The target, ubiquitin-related modifier 1 (Urm1) from Dikarya, poses a mixed chemical problem. The surface in question joins greasy strand residues to a cluster of acidic side chains, and beside them lies a flexible C-terminal tail that ends in a histidine and two glycines. A binder has to satisfy charge, cover hydrophobic surface and hold a tail that offers few side chains to grip. The binder here is an antibody Fv with a heavy chain (HC) and a light chain (LC), each numbered sequentially from its first residue. All structures and effects described below are computed from modelled interfaces; none has been tested at the bench.

Target sequence: MGSIASPSLSSSSQLLTITVEFTGGLESIFNNTRKHTLSIPATYPSPSTGEPEPTSVASLVHYLIENVMEDTRQELFVVDGAVRPGILVLINDADWELEGEEKYQIQQGDNILFVSTLHGG

Starting Fv: VH: QVQLKQSGAELMKPGASVKISCKATGYKLLSRSIEWVKQRPGHGLEWIGEIYAGEDETNYNEKFKGKATLTADTSSNTAYMQLSSLTSEDSAVYYCARITFRAVEGTLLKIFAFWGQGTSVTVSS VL: DIQLTQSPASLSASVGETVTITCRASGNLDGPVAWYQQKQGKSPQLLVYNTDNLEDGVPSRFSGSGSGTQYSLKINSLQPEDFGNYYCQHPGDIPRTFGGGTKLELK

The predicted pose of the binder on its target:
């Protein structure tokens, strides 16, 4: 899957700098690298309209699979289009359930942590 | 708003069993564990165990194995604790609690952040 | 299993005093300690996590410290609302053990 950037020139110049961390064993499917500093688009094309919409955590997950993950075992991270149930997501050190989960709009400087909390389960 | 509402007080005879409910609102029970805690006067707080409804997994304090059984019904968003073979030692207030997480330098920390109102169980002598 | 012993079990103090409650583990904890306050008839409320991080909304007169087998909660300049029970906890391991508690009473 190639670049997700829209061909719209007016929207392609906006980038967010964020930190993404993987722990609990997840780092092994992201090049054995715990901490990733990423520049990501501030908007993503809507699947339904094709128009730019603000980048959410759901958009970030798609970006991570396409651009950061080197391991072919995507099921260790995503199941049925969503983060695998055994993975916790923290947005700026707080559980994402308090922030709107996958719909949370990514902000400049955000720190997103993905943690696998279950082993051998 | 996350809320935990427990079933009402119970007056029980020795040898009986009791089942306490903990109904969650404001989140799906599948997403976080429910913790159970016992409090007797003079004995403080004792962790009984936890249930992860999404994984159908339980962890018990060894002290309470055989005494407490933890279950959950995801369709009603309710967790349960059954206490068997009741004695006067089981007279206590029982709490359900739900965790949330904090991260400190990438380390995940568990916090008992949401508590039910407690259920008083009294076992007659 | 690690046991947590709190000292003192009971403490009388006056408004404006500074008190320290201790929590001793029966072996080295490889993880942080949390502290809870419980007022009569109420559920416990988190005060401190990760040994020395104050939960949001907790007054700065509360502070936690410690490492290894020794942990402390300090309350500077006691206020009337601070009287009640205090519990330490090691939530990082199973069992997620609590201390036996400290009752803080108005002298």
């Amino acid at each position: 899957m190639g670049s997700i950037a829209s061909p719209s020139l007016s929207s392609s110049s906006q980038l967010l700098t964020i930190t993404v961390e993987f722990t609990g064993g997840l780092e092994s499917i992201f090049n054995n690298t715990r901490k990733h500093t990423l520049s990501i688009p501030a908007t993503y094309p809507s699947p339904s309209t094709g128009e730019p919409e603000p980048t959410s955590v759901a958009s970030l997950v798609h970006y991570l699979i396409e651009n950061v993950m080197e391991d072919t075992r995507q099921e260790l991270f995503v199941v049925d289009g969503a983060v695998r149930p055994g993975i916790l997501v923290l947005i700026n050190d707080a559980d994402w359930e308090l922030e709107g989960e996958e719909k949370y709009q990514i902000q400049q400087g955000d720190n997103i942590l993905f943690v696998s909390t279950l082993h051998g389960g | 708003q996350v809320q935990l509402k427990q079933s009402g007080a119970e007056l029980m005879k020795p040898g009986a069993s009791v089942k306490i409910s903990c109904k969650a609102t404001g989140y799906k029970l599948l997403s976080r564990s429910i913790e159970w805690v016992k409090q007797r006067p003079g004995h403080g707080l004792e962790w009984i165990g936890e249930i992860y409804a999404g994984e159908d997994e339980t962890n018990y304090n060894e002290k309470f194995k055989g005494k407490a059984t933890l279950t959950a019904d995801t369709s009603s968003n309710t967790a349960y604790m059954q206490l068997s073979s009741l004695t006067s030692e089981d007279s206590a207030v029982y709490y359900c609690a739900r965790i949330t997480f904090r991260a400190v330098e990438g380390t995940l920390l568990k916090i008992f952040a949401f508590w039910g109102q407690g259920t008083s169980v009294t076992v007659s002598s | 299993d690690i046991q947590l012993t709190q000292s003192p079990a009971s403490l009388s103090a006056s408004v404006g005093e500074t008190v320290t409650i201790t929590c001793r583990a029966s072996g080295n904890l490889d993880g942080p300690v949390a502290w809870y306050q419980q007022k009569q008839g109420k559920s416990p409320q988190l005060l401190v996590y990760n040994t020395d991080n104050l939960e949001d909304g907790v007054p700065s007169r509360f502070s936690g410290s410690g490492s290894g087998t020794q942990y402390s909660l300090k309350i500077n300049s006691l206020q009337p609302e601070d009287f009640g029970n205090y519990y330490c906890q090691h939530p990082g391991d199973i069992p997620r053990t609590f201390g036996g508690g400290t009752k803080l009473e108005l002298k």

In the starting model the listed contacts all come from HC. In CDR-H1, Arg32 forms a salt bridge with target Asp95. In CDR-H2, Glu55 packs against target Leu118. In CDR-H3, Arg98 pairs with Glu97, Phe101 covers Leu88, Ala103 meets Asp93 through backbone hydrogen bonding and packing, and Leu108 sits against Leu90 and Val115.

Trial 1 makes the edit E57Y in CDR-H2 of HC, where Glu57 has no steady contact with the target. The variant is predicted to bind more tightly, and E57Y is carried forward. Tyr57 now packs on target His119; nearby, HC Tyr52 packs on Gly120 and HC Glu55 hydrogen-bonds to both the side chain and the backbone of His119. A likely reason is that an aromatic ring offers the histidine a surface that the glutamate did not.

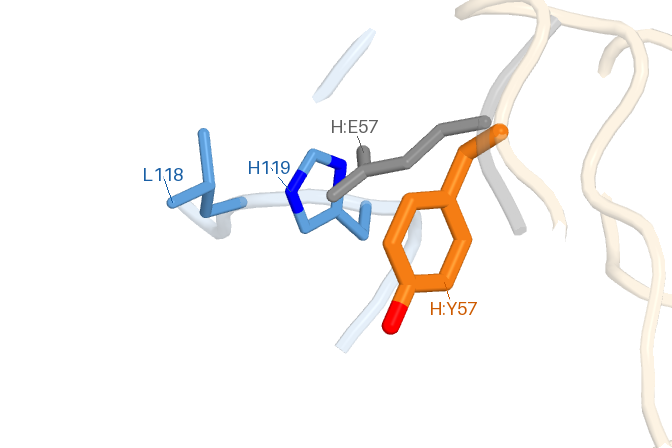
Close-up of HC E57Y, with the old side chain in gray, the new one in orange and target residues Leu118 and His119 in blue. Each close-up shows one of several predicted models, with close polar atoms joined by dashes; some don't hold up in repeat predictions, and the text doesn't count them.

Trial 2 makes the edit L108V in CDR-H3 of HC, shortening a side chain that packs on target Leu90 and Val115. Predicted affinity falls, and the best design so far keeps Leu108. Val108 only grazes Leu88, Leu90, Leu113 and Val115, while HC Tyr52 gains a hydrogen bond to the backbone of Pro85. The smaller valine probably fills the hydrophobic surface less well, and the new hydrogen bond does not make up for it.

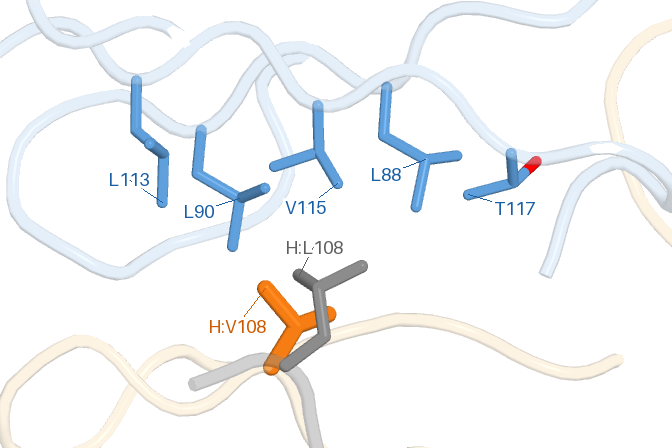
Close-up of HC L108V beside target residues Leu88, Leu90, Leu113, Val115 and Thr117.

Trial 3 combines Y52V + Y57W + I99N on HC. In the best design so far, Tyr52 packs on target His119 and Gly120, Tyr57 packs on His119, and Ile99 in CDR-H3 has only slight contact with Glu97. The combination is predicted to be strongly damaging and is dropped. The model no longer places the interface reliably, so no new contacts can be read. Losing the Tyr52 ring may contribute, but the three edits cannot be separated.

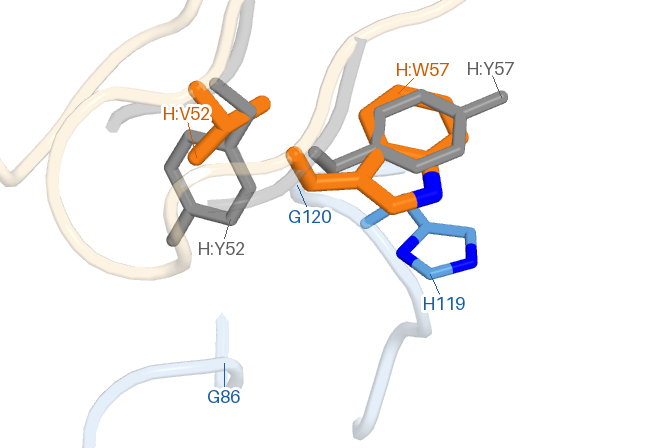
Close-up of HC Y52V and Y57W, laid onto the pose of the earlier design, with target residues Gly86, His119 and Gly120.

Trial 4 makes the edit R32Y in CDR-H1 of HC, replacing the arginine that holds target Asp95 in a salt bridge. The variant is predicted to bind far more weakly, so Arg32 stays. No dependable placement remains for Tyr32. The simplest inference is that a neutral side chain, even a large aromatic one, cannot replace the positive charge facing this acidic patch.

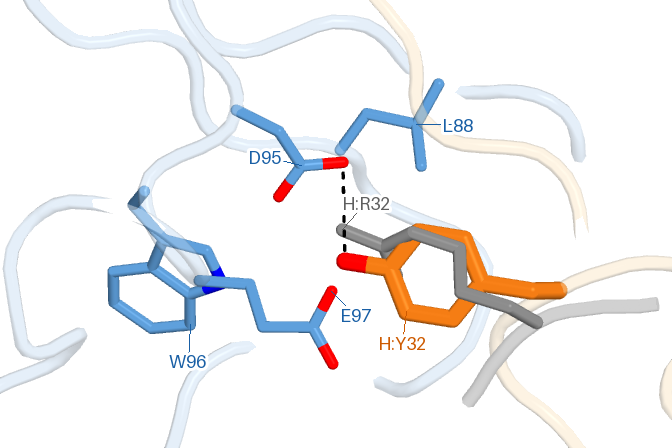
Close-up of HC R32Y beside target residues Leu88, Asp95, Trp96 and Glu97.

Trial 5 makes the edit R32T at the same position, again removing the salt bridge to target Asp95 but with a small polar side chain. Predicted affinity falls steeply, and the best design so far is unchanged. As with tyrosine, the model gives no trustworthy contacts for the new residue. Threonine is also uncharged, so the loss of positive charge remains a plausible common cause.

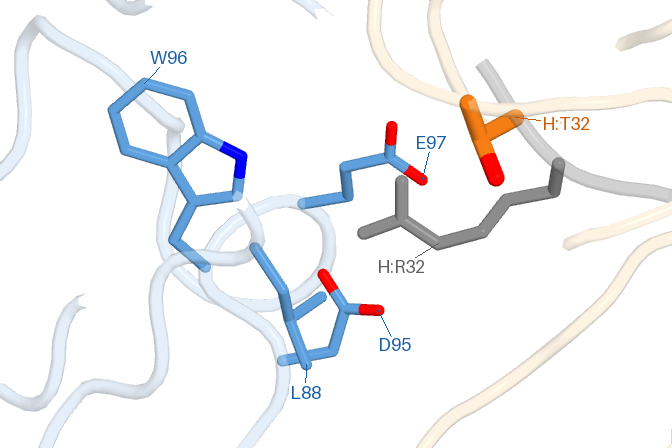
Close-up of HC R32T beside target residues Leu88, Asp95, Trp96 and Glu97.

Trial 6 combines F101S + E105I + G106N in CDR-H3 of HC. Phe101 packs on target Leu88 and Gly121 and makes backbone hydrogen bonds to Asp95; Glu105 and Gly106 lie mostly against HC Arg34, with Gly106 also near target Leu113. The set is predicted to be severely harmful and is not kept. The modelled interface becomes uncertain throughout the edited stretch. Serine lacks the bulk to cover Leu88, which may matter, though the other two edits could be equally responsible.

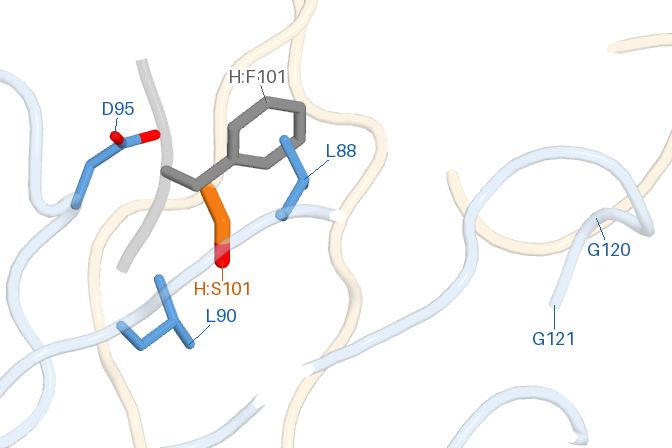
Close-up of HC F101S beside target residues Leu88, Leu90, Asp95, Gly120 and Gly121.

Trial 7 makes the edit F101L alone, at the residue that packs on target Leu88 and Gly121 and hydrogen-bonds to Asp95 through its backbone. This variant is predicted to bind more weakly, and Phe101 remains in the best design so far. Leu101 has no reliably modelled position. Leucine keeps the greasy character but not the ring, so hydrophobicity alone appears insufficient here.

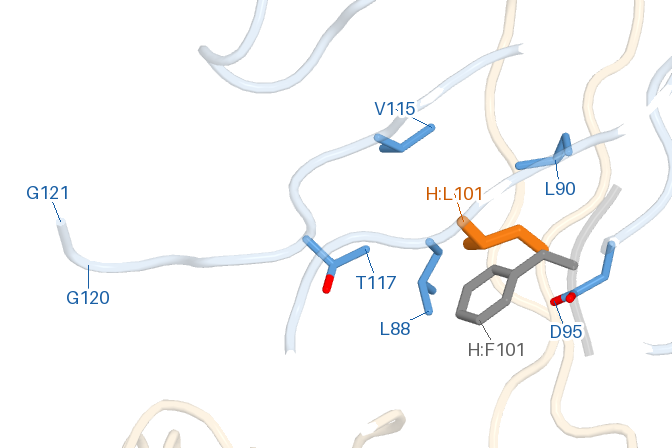
Close-up of HC F101L beside target residues Leu88, Leu90, Asp95, Val115, Thr117, Gly120 and Gly121.

Trial 8 makes the edit F101H at that same position, again starting from a phenylalanine that covers target Leu88, touches Gly121 and uses its backbone to bond Asp95. The edit is predicted to be highly advantageous, and His101 joins the best design so far. The histidine still packs on Leu88 and keeps backbone-to-backbone hydrogen bonding with Asp95, while its side chain adds a hydrogen bond to that aspartate. HC Lys110 loses a hydrogen bond to the backbone of Gly121. The gain plausibly comes from a ring that is both aromatic and polar, suited to a leucine beside an acid.

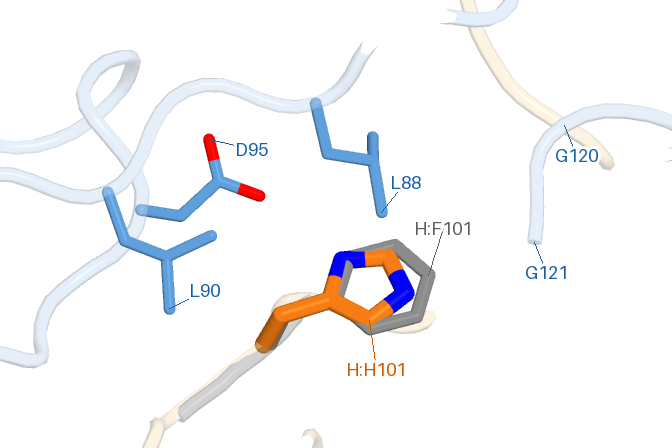
Close-up of HC F101H beside target residues Leu88, Leu90, Asp95, Gly120 and Gly121.

Trial 9 makes the edit Y57I in CDR-H2 of HC, where Tyr57 packs on target His119. Predicted affinity drops sharply, and the tyrosine is retained. Ile57 makes only marginal contact with His119. An aliphatic side chain seems a poor substitute for the tyrosine ring against this histidine.

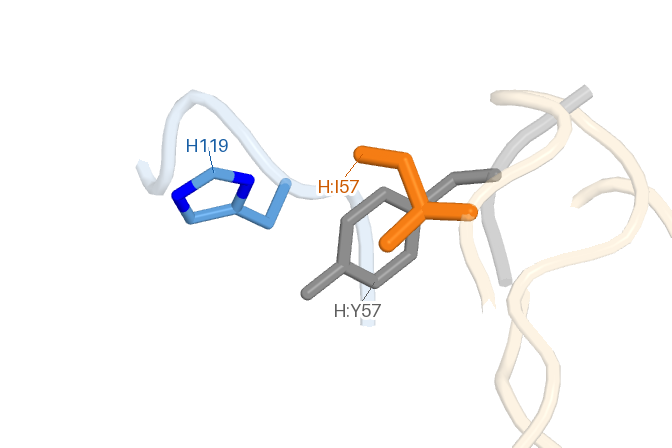
Close-up of HC Y57I beside target residue His119.

Trial 10 makes the edit K110Q in CDR-H3 of HC, where Lys110 lies loosely against target Gly121. The change is predicted to be harmful, and the best design so far keeps the lysine. Gln110 touches Gly121 just as lightly, but HC Glu55 loses its hydrogen bonds to the side chain and backbone of His119. Those losses fit the weaker prediction, although the contacts do not show how residue 110 brings them about.

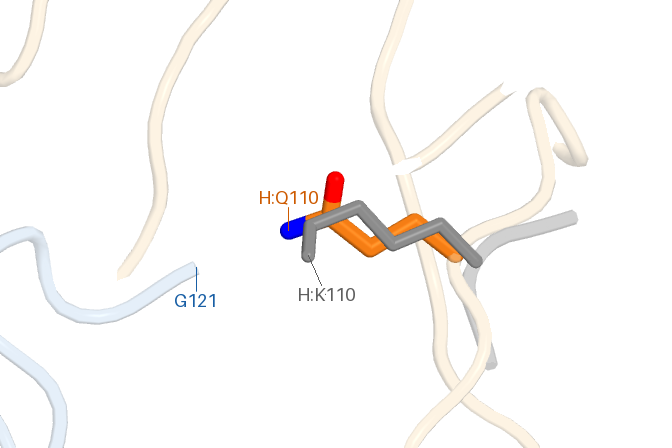
Close-up of HC K110Q beside target residue Gly121.

Trial 11 combines S31N + E55D + A103L on HC. Ser31 in CDR-H1 has no steady target contact, Glu55 hydrogen-bonds to the side chain and backbone of target His119, and Ala103 packs on Asp93 while sharing backbone hydrogen bonding with it. Together the edits are predicted to be very damaging, and none is adopted. Yet the contacts look respectable: Asn31 reaches the backbone of Gly121 through its own, Asp55 hydrogen-bonds to and packs on His119, Leu103 keeps the Asp93 contacts, and HC Leu30 packs on Pro85. These contacts do not explain the loss, and no single edit can be blamed.

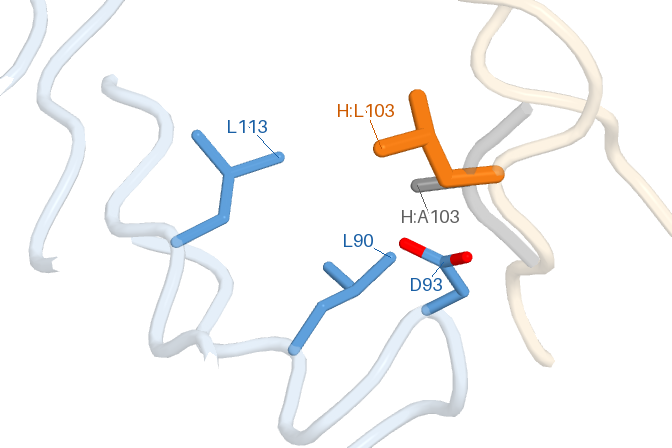
Close-up of HC A103L beside target residues Leu90, Asp93 and Leu113.

Trial 12 makes the edit E55G in CDR-H2 of HC, removing the side chain that hydrogen-bonds to target His119 and its backbone. The variant is predicted to bind much more weakly, and Glu55 stays. Gly55 has no steady contact with the target. Losing the acidic side chain, and with it the hydrogen bonds to His119, is the likely reason.

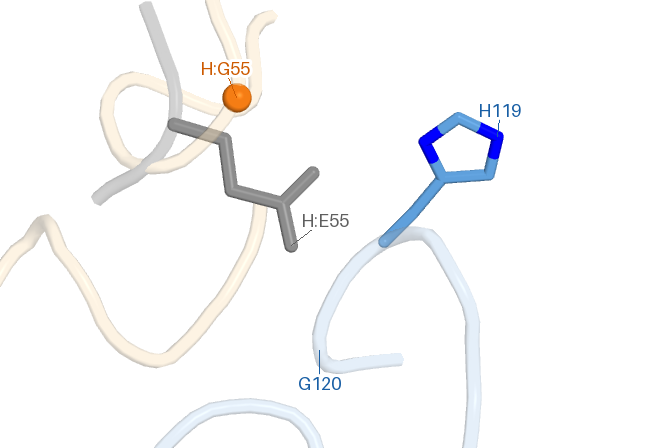
Close-up of HC E55G beside target residues His119 and Gly120.

Trial 13 combines E55D + R102W + A103L on HC. Glu55 hydrogen-bonds to target His119, Arg102 in CDR-H3 lightly touches Leu90, Asp93, Ala94 and Leu98, and Ala103 packs on and backbone-bonds to Asp93. The combination is predicted to be helpful, and all three edits enter the best design so far. Asp55 keeps a hydrogen bond to His119 and packs on it, Trp102 packs on Ala94 and Leu98, and Leu103 retains the Asp93 contacts; HC His101 also gains packing and a backbone hydrogen bond to Asp95. Broad hydrophobic cover from Trp102 is a reasonable explanation, but credit belongs to the set, since no edit is tested alone.

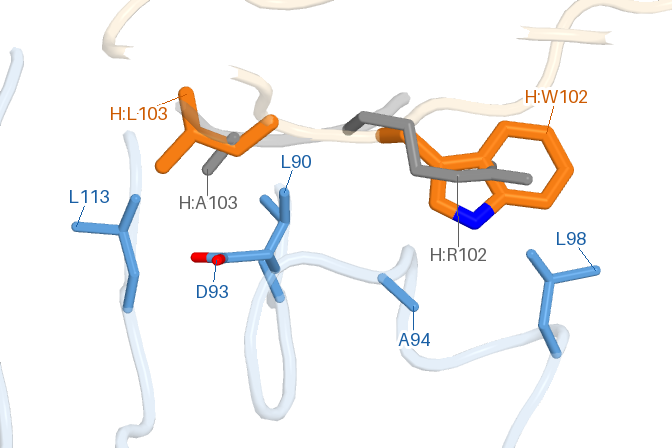
Close-up of HC R102W and A103L beside target residues Leu90, Asp93, Ala94, Leu98 and Leu113.

Trial 14 combines S31V + R98Y + K110T on HC. Ser31 brushes target Pro85, Gly86 and Gly120, Arg98 forms a salt bridge with Glu97, and Lys110 skims Gly121. Predicted affinity falls heavily, and the set is rejected. The interface loses its dependable placement, leaving no new contacts to interpret. Removing two positive charges near an acidic surface may weaken attraction, but the share of each edit is unknown.

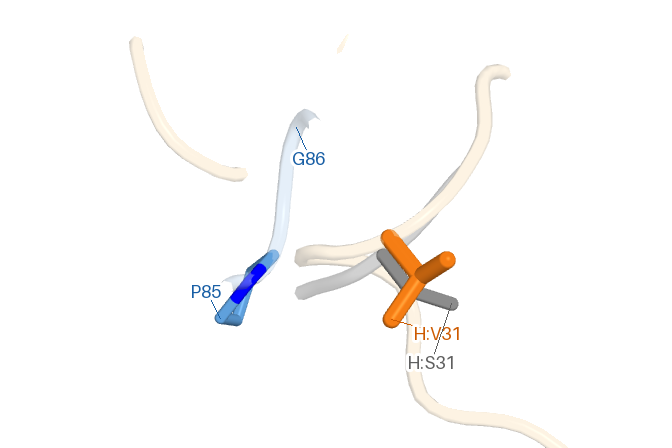
Close-up of HC S31V beside target residues Pro85 and Gly86.

Trial 15 makes the edit D55W in CDR-H2 of HC, where Asp55 hydrogen-bonds to and packs on target His119. The edit is predicted to be damaging, and Asp55 is kept. Trp55 merely brushes Pro85. HC Tyr52 loses its packing on His119 and Gly120, and HC Arg32 no longer packs on Leu88, though HC Thr100 now packs on Asp95. The bulky, uncharged tryptophan apparently cannot replace the small acid beside His119.

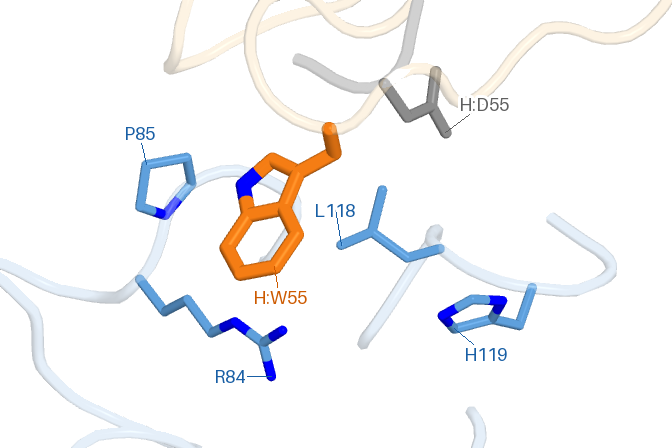
Close-up of HC D55W beside target residues Arg84, Pro85, Leu118 and His119.

The overall best is therefore the design from trial 13, which carries E55D + E57Y + F101H + R102W + A103L on HC and is predicted to bind far more tightly than the starting Fv.

Final Fv: VH: QVQLKQSGAELMKPGASVKISCKATGYKLLSRSIEWVKQRPGHGLEWIGEIYAGDDYTNYNEKFKGKATLTADTSSNTAYMQLSSLTSEDSAVYYCARITHWLVEGTLLKIFAFWGQGTSVTVSS VL: DIQLTQSPASLSASVGETVTITCRASGNLDGPVAWYQQKQGKSPQLLVYNTDNLEDGVPSRFSGSGSGTQYSLKINSLQPEDFGNYYCQHPGDIPRTFGGGTKLELK

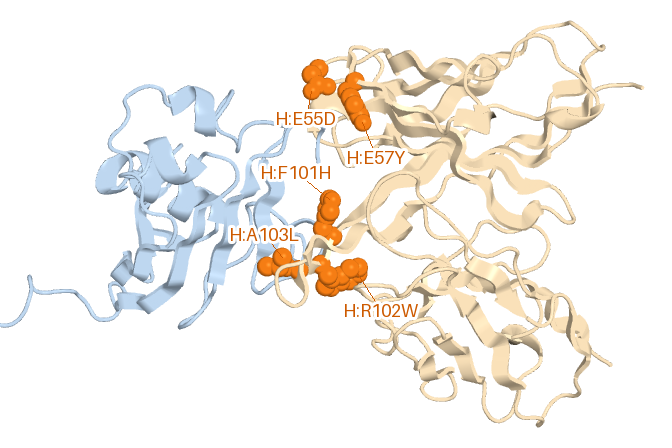
The whole final complex, with the target in pale blue, the binder in pale orange and the side chains that differ from the start shown as orange spheres.

The predictions favor a binder that answers each part of this surface with different chemistry. For the acidic patch, they favor arginine at HC 32, which pairs with target Asp95 and Glu97 in the final model; both neutral replacements fail badly. Arg98 also pairs with Glu97 and looks worth keeping, though its loss is tried only alongside other edits. At HC 101, between Leu88 and Asp95, histidine is favored over phenylalanine, and leucine is worse than either.

Around the tail, the predictions favor an acidic residue at HC 55 and tyrosine at HC 57, both facing His119. Glycine or tryptophan at 55 and isoleucine at 57 are best avoided. Aspartate at 55 is accepted only within a successful combination, so it is not shown to beat glutamate. Tyr52 packs on His119 and Gly120 and seems worth preserving, with the same caution about combined edits.

For the hydrophobic surface, leucine at HC 108 is preferred to the smaller valine. Tryptophan at 102 covers Ala94 and Leu98, and leucine at 103 sits on Asp93, but their separate contributions remain unresolved. Lysine at HC 110 is favored over glutamine despite its light contact, a reminder that a residue can matter beyond what it visibly touches.